# Fitting a nanobody to the strands of ribosomal protein bL17

A surface that mixes oily side chains with charged ones sets a binder two tasks: to shield the first kind from water without burying the second kind unpaired. The site on large ribosomal subunit protein bL17 from Thermotoga maritima posed this problem, with valine, isoleucine, leucine and phenylalanine lying along its strands among several arginines.

Target sequence: MRHRVKRHKLGRYGSHRKSLLRNLSREIVEHGSIVTTTAKAKALKTFMDKLVSKAIEAATTDDRARSVHLRRQINAVLGDRRLTNKLVDEIAKNYVGRRGGYVRVLRIGFRRGDAAEMSLVQLVEASSQEG

Starting nanobody: QVQLVESGGGLVQAGGSLRLSCAASGRTDDIDLMGWFRRAPGKEREFVATIDVSDGRTFYTDSVKGRFTISRDHAKNTVSLQMNSLRPEDTAVYYCAAIVERKRGGQPTYIIYWGQGTRVTVSA

In silico complex, binder last:
Amino acid sequence: MRHRVKRHKLGRYGSHRKSLLRNLSREIVEHGSIVTTTAKAKALKTFMDKLVSKAIEAATTDDRARSVHLRRQINAVLGDRRLTNKLVDEIAKNYVGRRGGYVRVLRIGFRRGDAAEMSLVQLVEASSQEG
Amino acid sequence: QVQLVESGGGLVQAGGSLRLSCAASGRTDDIDLMGWFRRAPGKEREFVATIDVSDGRTFYTDSVKGRFTISRDHAKNTVSLQMNSLRPEDTAVYYCAAIVERKRGGQPTYIIYWGQGTRVTVSA
């Protein structure tokens, strides 16, 4: 069903949106935060909260087959094995026990040219004072 | 590849003033915005102020408007935060930030670089 719809409705936009979100997600995993337009930041927050949630399950489940499956799904999103492993093995562990809200959006001003509103998108710092 | 070094933090009484400074080095040509964020004990890092490095436009979070002034010395790649009428709620580690544009597949993306932070304590 989804493939039929994709060919006729979501082709170019779907591919462009996935490429954009993949690139921005890689930057967040690599650097912990990025800046983008506020509109993109809101979409990215929703996308990244789901991705981090999946990574937490991959890192904590007792079911090895489930863990491998989730890691493969995350890698399909990020397209980068090193960043996938960083997300699952390093980043996700900071959020064990937390239920959502892994990514924040903060408005930070406007860029020159078109004056688009810009926002910071960042991974929430779960254990910053201890460490 | 931007390095940021903050200075000017310290202990000050409520109602007092401090001036924070941040020097940027490395690949500074691509910096679009510089600014300040802060992190109070037990809280998340929050936005304080930014300045556009090309035209000097500023943006402030509501709680500091009228009390804090961000400014930039273009010749030295230095940004400053003048903090007046300080309150105990302003106690935090203050982080300098630089926002750098990167092109990736024809789409601009922006990376934020952080300083190590400078501690500001405002006593009652």
């Amino acid at each position: 069903m989804r493939h039929r719809v994709k060919r006729h409705k979501l082709g170019r936009y779907g591919s462009h949106r996935k490429s954009l979100l993949r690139n921005l997600s890689r930057e967040i995993v690599e650097h912990g935060s990025i800046v983008t337009t506020t509109a993109k930041a809101k979409a990215l927050k929703t996308f990244m909260d789901k991705l981090v949630s999946k990574a937490i399950e991959a890192a904590t489940t007792d079911d090895r087959a489930r863990s491998v499956h989730l890691r493969r799904q995350i890698n399909a999103v990020l397209g980068d094995r090193r960043l996938t492993n960083k997300l699952v093995d390093e980043i996700a562990k900071n959020y064990v026990g937390r239920r959502g809200g892994y990514v924040r959006v903060l408005r930070i001003g406007f860029r020159r040219g078109d004056a688009a509103e810009m926002s910071l998108v960042q991974l929430v710092e779960a254990s910053s004072q201890e460490g | 590849q931007v390095q940021l070094v903050e200075s000017g933090g310290g202990l000050v009484q409520a109602g007092g003033s401090l001036r924070l400074s941040c020097a940027a080095s490395g690949r500074t040509d691509d910096i679009d915005l510089m600014g300040w964020f802060r992190r109070a004990p037990g809280k998340e890092r929050e936005f304080v102020a930014t300045i556009d490095v090309s035209d000097g436009r500023t943006f402030y979070t509501d709680s500091v408007k009228g009390r804090f002034t961000i400014s930039r010395d273009h010749a030295k790649n230095t940004v400053s935060l003048q903090m007046n009428s300080l309150r105990p709620e302003d106690t935090a580690v203050y982080y300098c930030a630089a926002i750098v544009e990167r092109k990736r597949g024809g789409q601009p993306t922006y990376i934020i670089y952080w300083g190590q932070g400078t501690r500001v304590t405002v006593s009652a």

All structures here were predicted, and every verdict on binding was computed from them rather than measured. Numbering is sequential along each chain and follows no antibody scheme. Each candidate was made from, and compared with, the best design so far, called the parent.

## The binding loops and the target's strands

Isoleucine 99 to tyrosine with isoleucine 111 to tyrosine, both in CDR3, appeared highly detrimental to predicted binding. The binder's Ile99 had rested against target Val35 and Ile108, while its Ile111 only grazed target Glu27. The candidate could not be placed reliably on the target, so its contacts offered no explanation. A bulky ring at 99 may have crowded the strands, but neither mutation was tested alone.

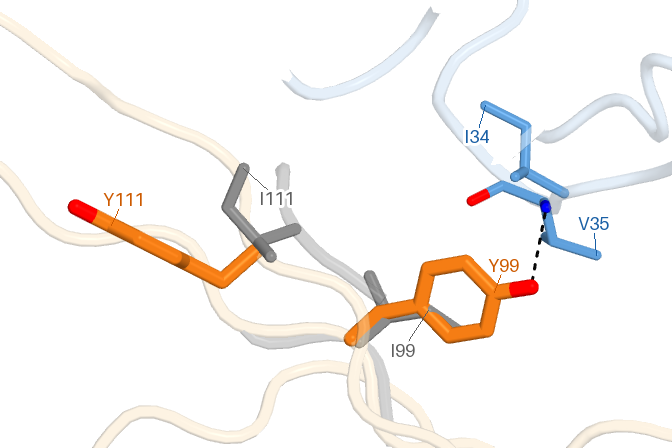
Isoleucines 99 and 111 to tyrosine near target Ile34 and Val35, with the parent overlaid on the new pose, old side chains gray, new ones orange and target residues blue. The close-ups each come from a single predicted structure, whose polar contacts are dashed; only those that persist from model to model count as bonds in the text.

Introduced into the starting binder, aspartate 29 to serine in CDR1 and arginine 104 to glycine in CDR3 were a predicted setback. Neither position held a stable contact before or after, so the cause was unclear. Elsewhere, the binder's Phe37 left target Leu120, its Thr50 lost a hydrogen bond to the backbone of target Ile108, and its Arg57 approached the like charge of target Arg112.

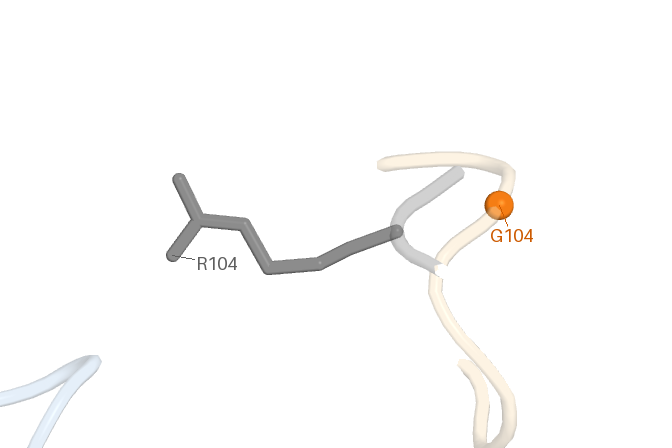
Binder arginine 104 to glycine, with the parent overlaid on the new pose and no target residue near enough to draw.

The variant carrying aspartate 32 to glutamate in CDR1 and aspartate 52 to glutamine in CDR2 was set against the parent, and its modelled binding was far superior. The binder's Asp32 had formed a salt bridge with target Arg112. Glu32 kept it, added a hydrogen bond to that arginine's backbone, and lay against both target Arg111 and Arg112. Gln52 also reached these arginines, whereas Asp52 had hardly met the target. Each new side chain was a carbon longer, and the added reach probably helped. This candidate became the parent.

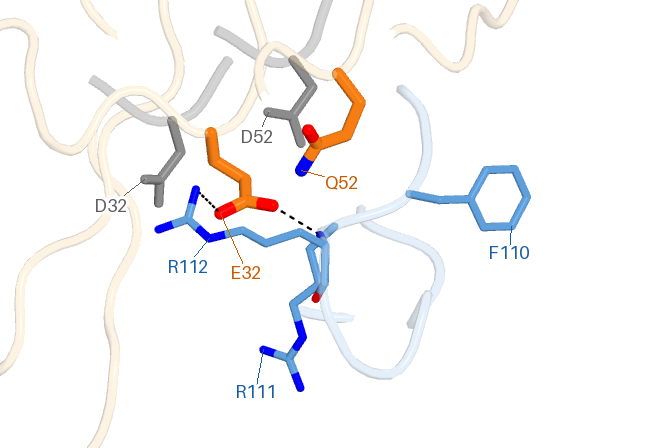
Aspartate 32 to glutamate and aspartate 52 to glutamine beside target Phe110, Arg111 and Arg112.

## Along the CDR3 edge

Aspartate 30 to glycine with isoleucine 111 to leucine, compared with the parent, was predicted to enhance affinity slightly. Binder position 30 had no lasting contact in either form. Leu111, branched farther from the backbone than isoleucine, settled against target His31, and the binder's Trp114 met target Leu120. This packing may have outweighed losses that included the hydrogen bond from binder Tyr110 to target Arg111. Both mutations were carried forward.

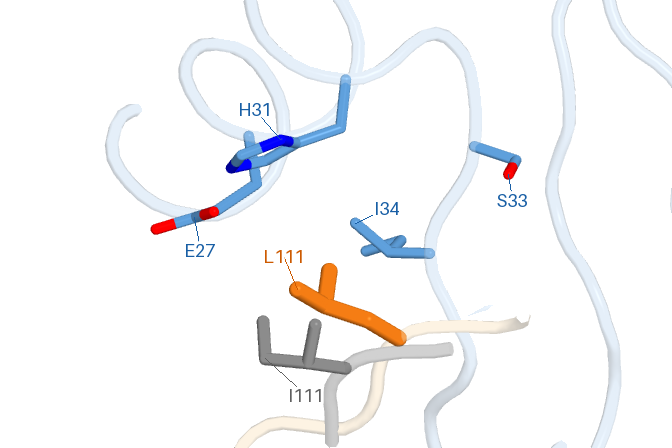
Isoleucine 111 to leucine among target Glu27, His31, Ser33 and Ile34.

Computed affinity after glutamine 52 to threonine and tyrosine 110 to asparagine stood slightly below that of the parent, which was retained. The binder's Tyr110 had paired backbone to backbone with target Val35 and covered both Val35 and Met118. Asn110 kept the Val35 contacts but no longer reached Met118. Thr52 exchanged contact with target Arg112 for Arg111 and a hydrogen bond to the backbone of target Phe110, perhaps softening the loss.

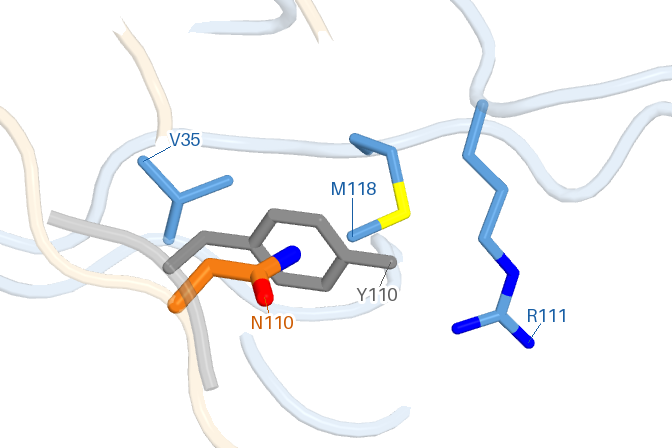
Tyrosine 110 to asparagine with target Val35, Arg111 and Met118.

Aspartate 29 to phenylalanine with threonine 109 to isoleucine appeared mildly beneficial to predicted binding. The new residues explained little: Phe29 found no steady partner, and Ile109 only brushed target Glu27. The benefit may have been indirect, since the binder's Tyr110 regained its hydrogen bond to target Arg111 and its Glu32 again lay against target Arg112, although its Leu111 left target His31. This candidate became the parent.

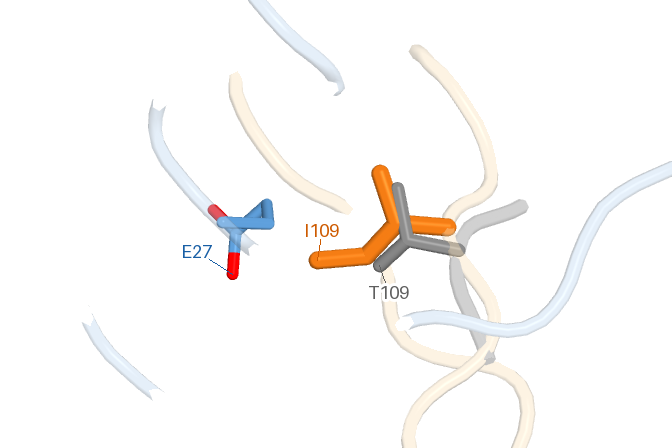
Threonine 109 to isoleucine near target Glu27.

## Around the target's Phe110 and Leu120

Introduced into this parent, glutamine 52 to methionine and phenylalanine 59 to isoleucine were a major setback for modelled binding. The binder's Phe59 had spanned the target strand from Arg107 to Phe110, whereas Ile59 covered only Gly109 and Phe110. Met52 still touched target Arg112, but binder Glu32 lost its packing and backbone hydrogen bond there. A broad ring plausibly suited this stretch better than a branched chain, though Met52 may have shared the blame.

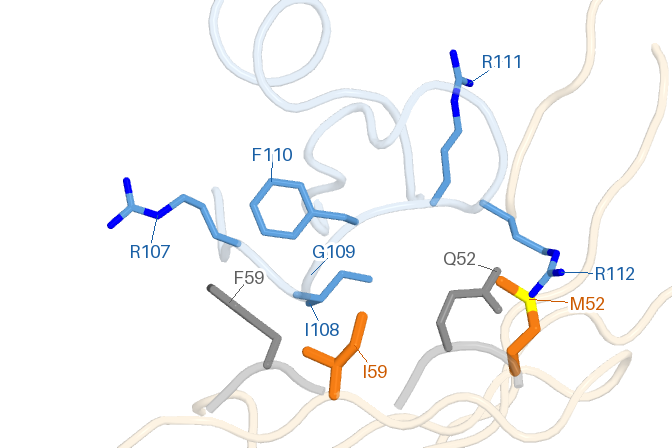
Phenylalanine 59 to isoleucine and glutamine 52 to methionine along target Arg107 through Arg112.

When the variant with arginine 57 to isoleucine and isoleucine 112 to valine was set against the parent, its predicted binding was essentially indistinguishable. Ile57 gave up the arginine's contact with target Phe110, and Val112 met target Ile34 and Val35 in place of Leu120. Binder Glu32 lost its salt bridge, but new framework contacts, including binder Phe37 against target Leu106, may have compensated. Neither mutation was kept.

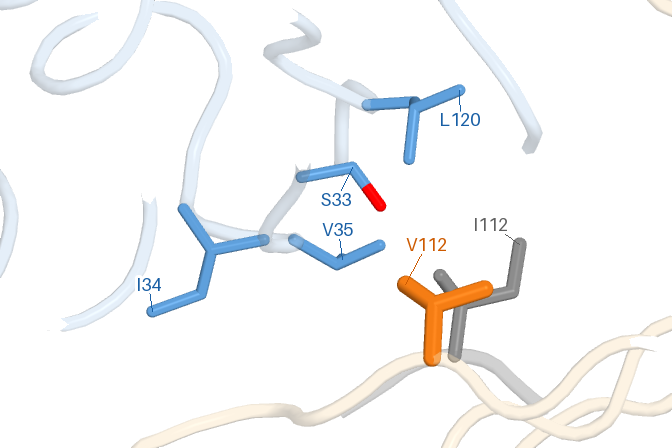
Isoleucine 112 to valine with target Ser33, Ile34, Val35 and Leu120.

## The target's paired arginines and their neighbours

Glutamate 101 to serine with tyrosine 110 to valine was predicted to reduce affinity sharply relative to the parent. The binder's Glu101 had formed a salt bridge with target Arg112, which the short, neutral serine could not replace. Val110 still touched target Val35, but lost the backbone pairing, the contact with target Met118 and the hydrogen bond to target Arg111. Binder Glu32 also let go of Arg112, so that arginine lost both acidic partners.

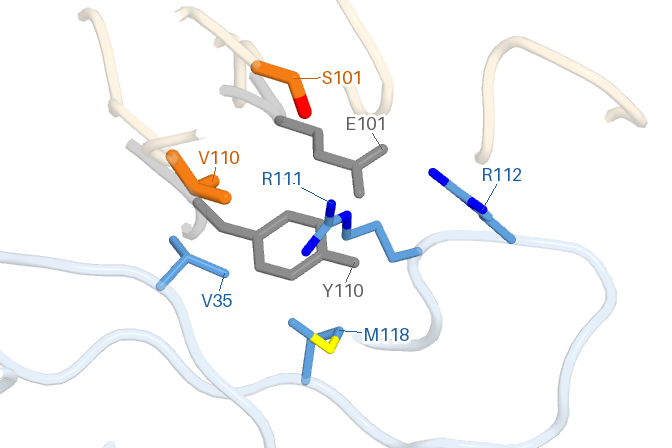
Tyrosine 110 to valine and glutamate 101 to serine with target Val35, Arg111, Arg112 and Met118.

Expected affinity after glutamate 32 to tyrosine and glutamate 101 to tyrosine stood far below the parent's. Tyr32 lay against target Arg111 and Met118, while Tyr101 made no stable contact. The salt bridges to target Arg112 disappeared, and binder Phe59 slipped off target Arg107 and Ile108. Aromatic bulk seemed a poor substitute for negative charge here.

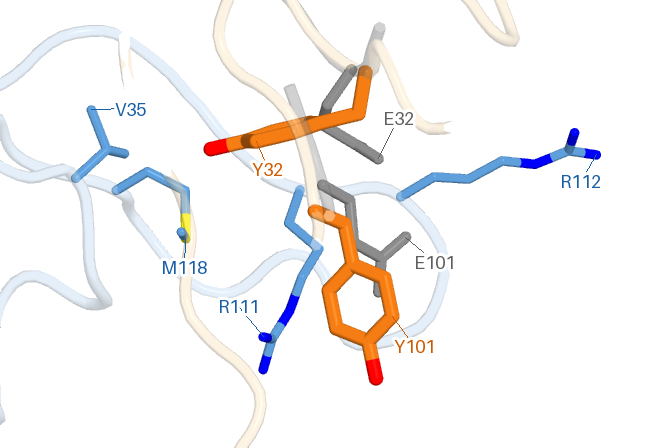
Glutamates 32 and 101 to tyrosine with target Val35, Arg111, Arg112 and Met118.

Threonine 50 to lysine with arginine 57 to tryptophan appeared strongly detrimental to computed binding. Lys50 kept the threonine's hydrogen bond to the backbone of target Ile108 and added one to Phe110. Trp57 leaned on target Arg111 and Arg112 instead of Phe110. The whole binder shifted, however, and its Glu32 lost its close fit against those arginines, suggesting that the larger residues had displaced a better arrangement.

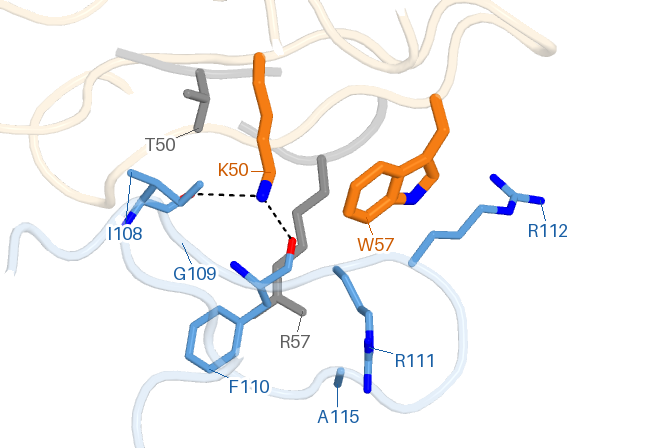
Threonine 50 to lysine and arginine 57 to tryptophan beside target Ile108 through Arg112 and Ala115.

Introduced into the same parent, leucine 33 to isoleucine and serine 54 to glutamine were a setback for predicted binding. The binder's Leu33 had rested on target Ile108, but Ile33 merely skimmed target Phe110. Gln54 made fuller contact with target Arg112 than serine had, while binder Glu101 lost its salt bridge to that residue. Either altered branching or competition around the arginine could have been responsible.

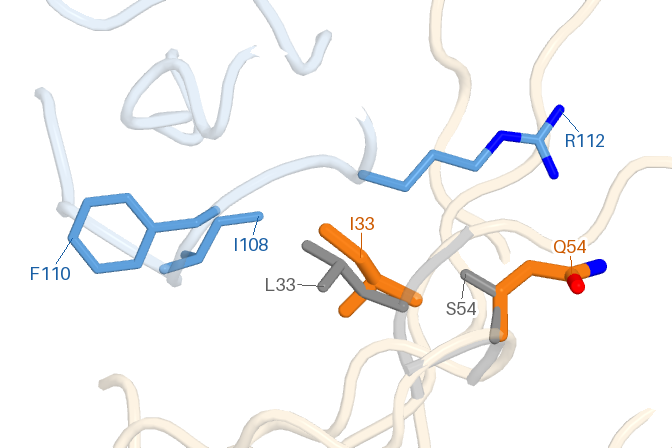
Leucine 33 to isoleucine and serine 54 to glutamine with target Ile108, Phe110 and Arg112.

The variant with phenylalanine 29 to serine and leucine 33 to alanine was set against the parent, and its modelled binding was far inferior. Binder position 29 still had no stable contact. Ala33 met target Phe110 instead of Ile108, the pose moved, and binder Glu32 lost its packing on target Arg111 and Arg112. Leucine may have helped hold CDR1 in register, although its effect was not isolated.

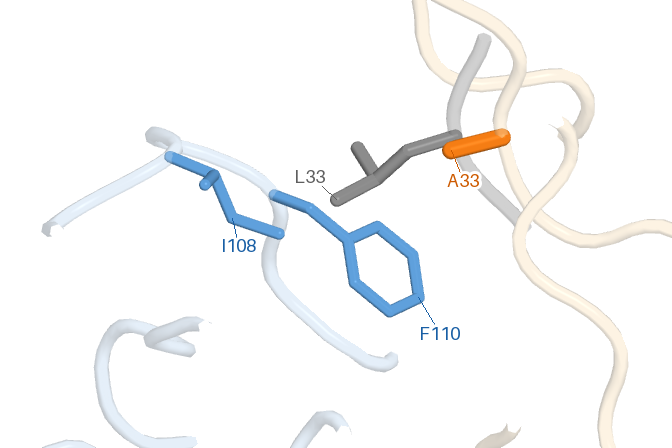
Leucine 33 to alanine with target Ile108 and Phe110.

Glutamine 52 to threonine with tyrosine 110 to aspartate, compared with the parent, was predicted to reduce affinity greatly. Thr52 again bonded to the backbone of target Phe110. Asp110 touched target Val35 and Met118 and formed a salt bridge with target Arg111, but lost the backbone pairing with Val35. Binder Glu32 also turned from target Arg112 to Arg111. Thr52 with Asn110 had cost little, which pointed to the aspartate, although the two candidates had different parents.

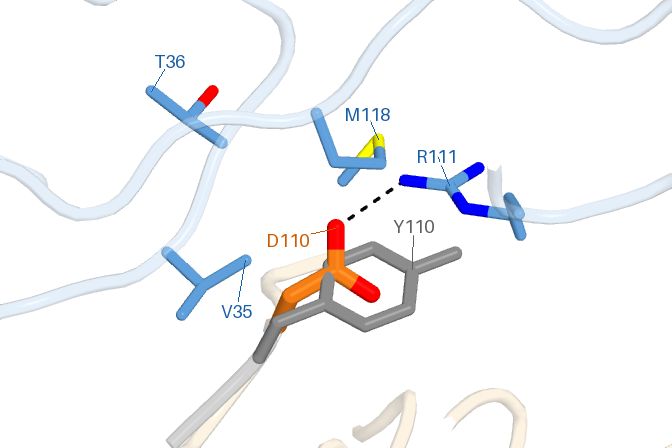
Tyrosine 110 to aspartate with target Val35, Thr36, Arg111 and Met118.

## The whole interface

The best design combined aspartate 29 to phenylalanine, aspartate 30 to glycine, aspartate 32 to glutamate, aspartate 52 to glutamine, threonine 109 to isoleucine and isoleucine 111 to leucine. Its interface was modelled with confidence, and its predicted binding was far better than the starting nanobody's.

Final nanobody: QVQLVESGGGLVQAGGSLRLSCAASGRTFGIELMGWFRRAPGKEREFVATIQVSDGRTFYTDSVKGRFTISRDHAKNTVSLQMNSLRPEDTAVYYCAAIVERKRGGQPIYLIYWGQGTRVTVSA

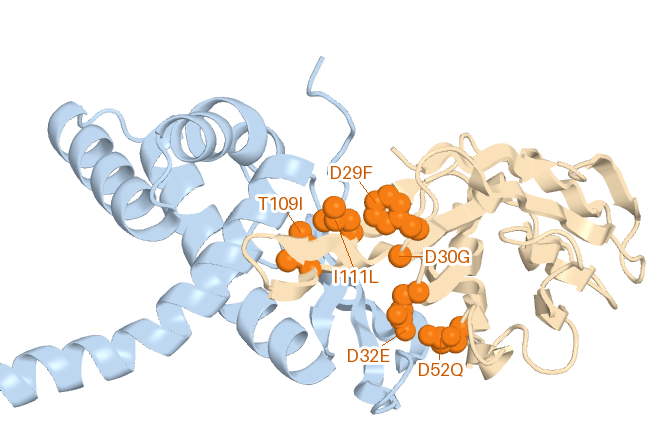
The final complex, with the target pale blue, the binder pale orange and side chains that differ from the start as orange spheres.

The predictions favored a hydrophobic cover over target Val35, Ile108 and Leu120, supplied by binder Leu33, Phe37, Phe47, Phe59, Ile99, Ile112 and Trp114. Beside it, they favored long acidic or polar side chains, namely binder Glu32, Glu101 and Gln52, around target Arg112, while framework Arg39 and Arg45 paired with target Glu125. At binder position 110 they favored tyrosine, which combined packing and a bond to target Arg111 with backbone pairing to target Val35.

Because mutations came in pairs, warnings about single positions remained inferences. The predictions disfavored candidates with extra bulk at binder positions 50 or 99, smaller or beta-branched residues at 33 or 59, no acid at 32 or 101, or valine or aspartate at 110. New contacts seldom made up for disturbing the fit around the target's Arg112.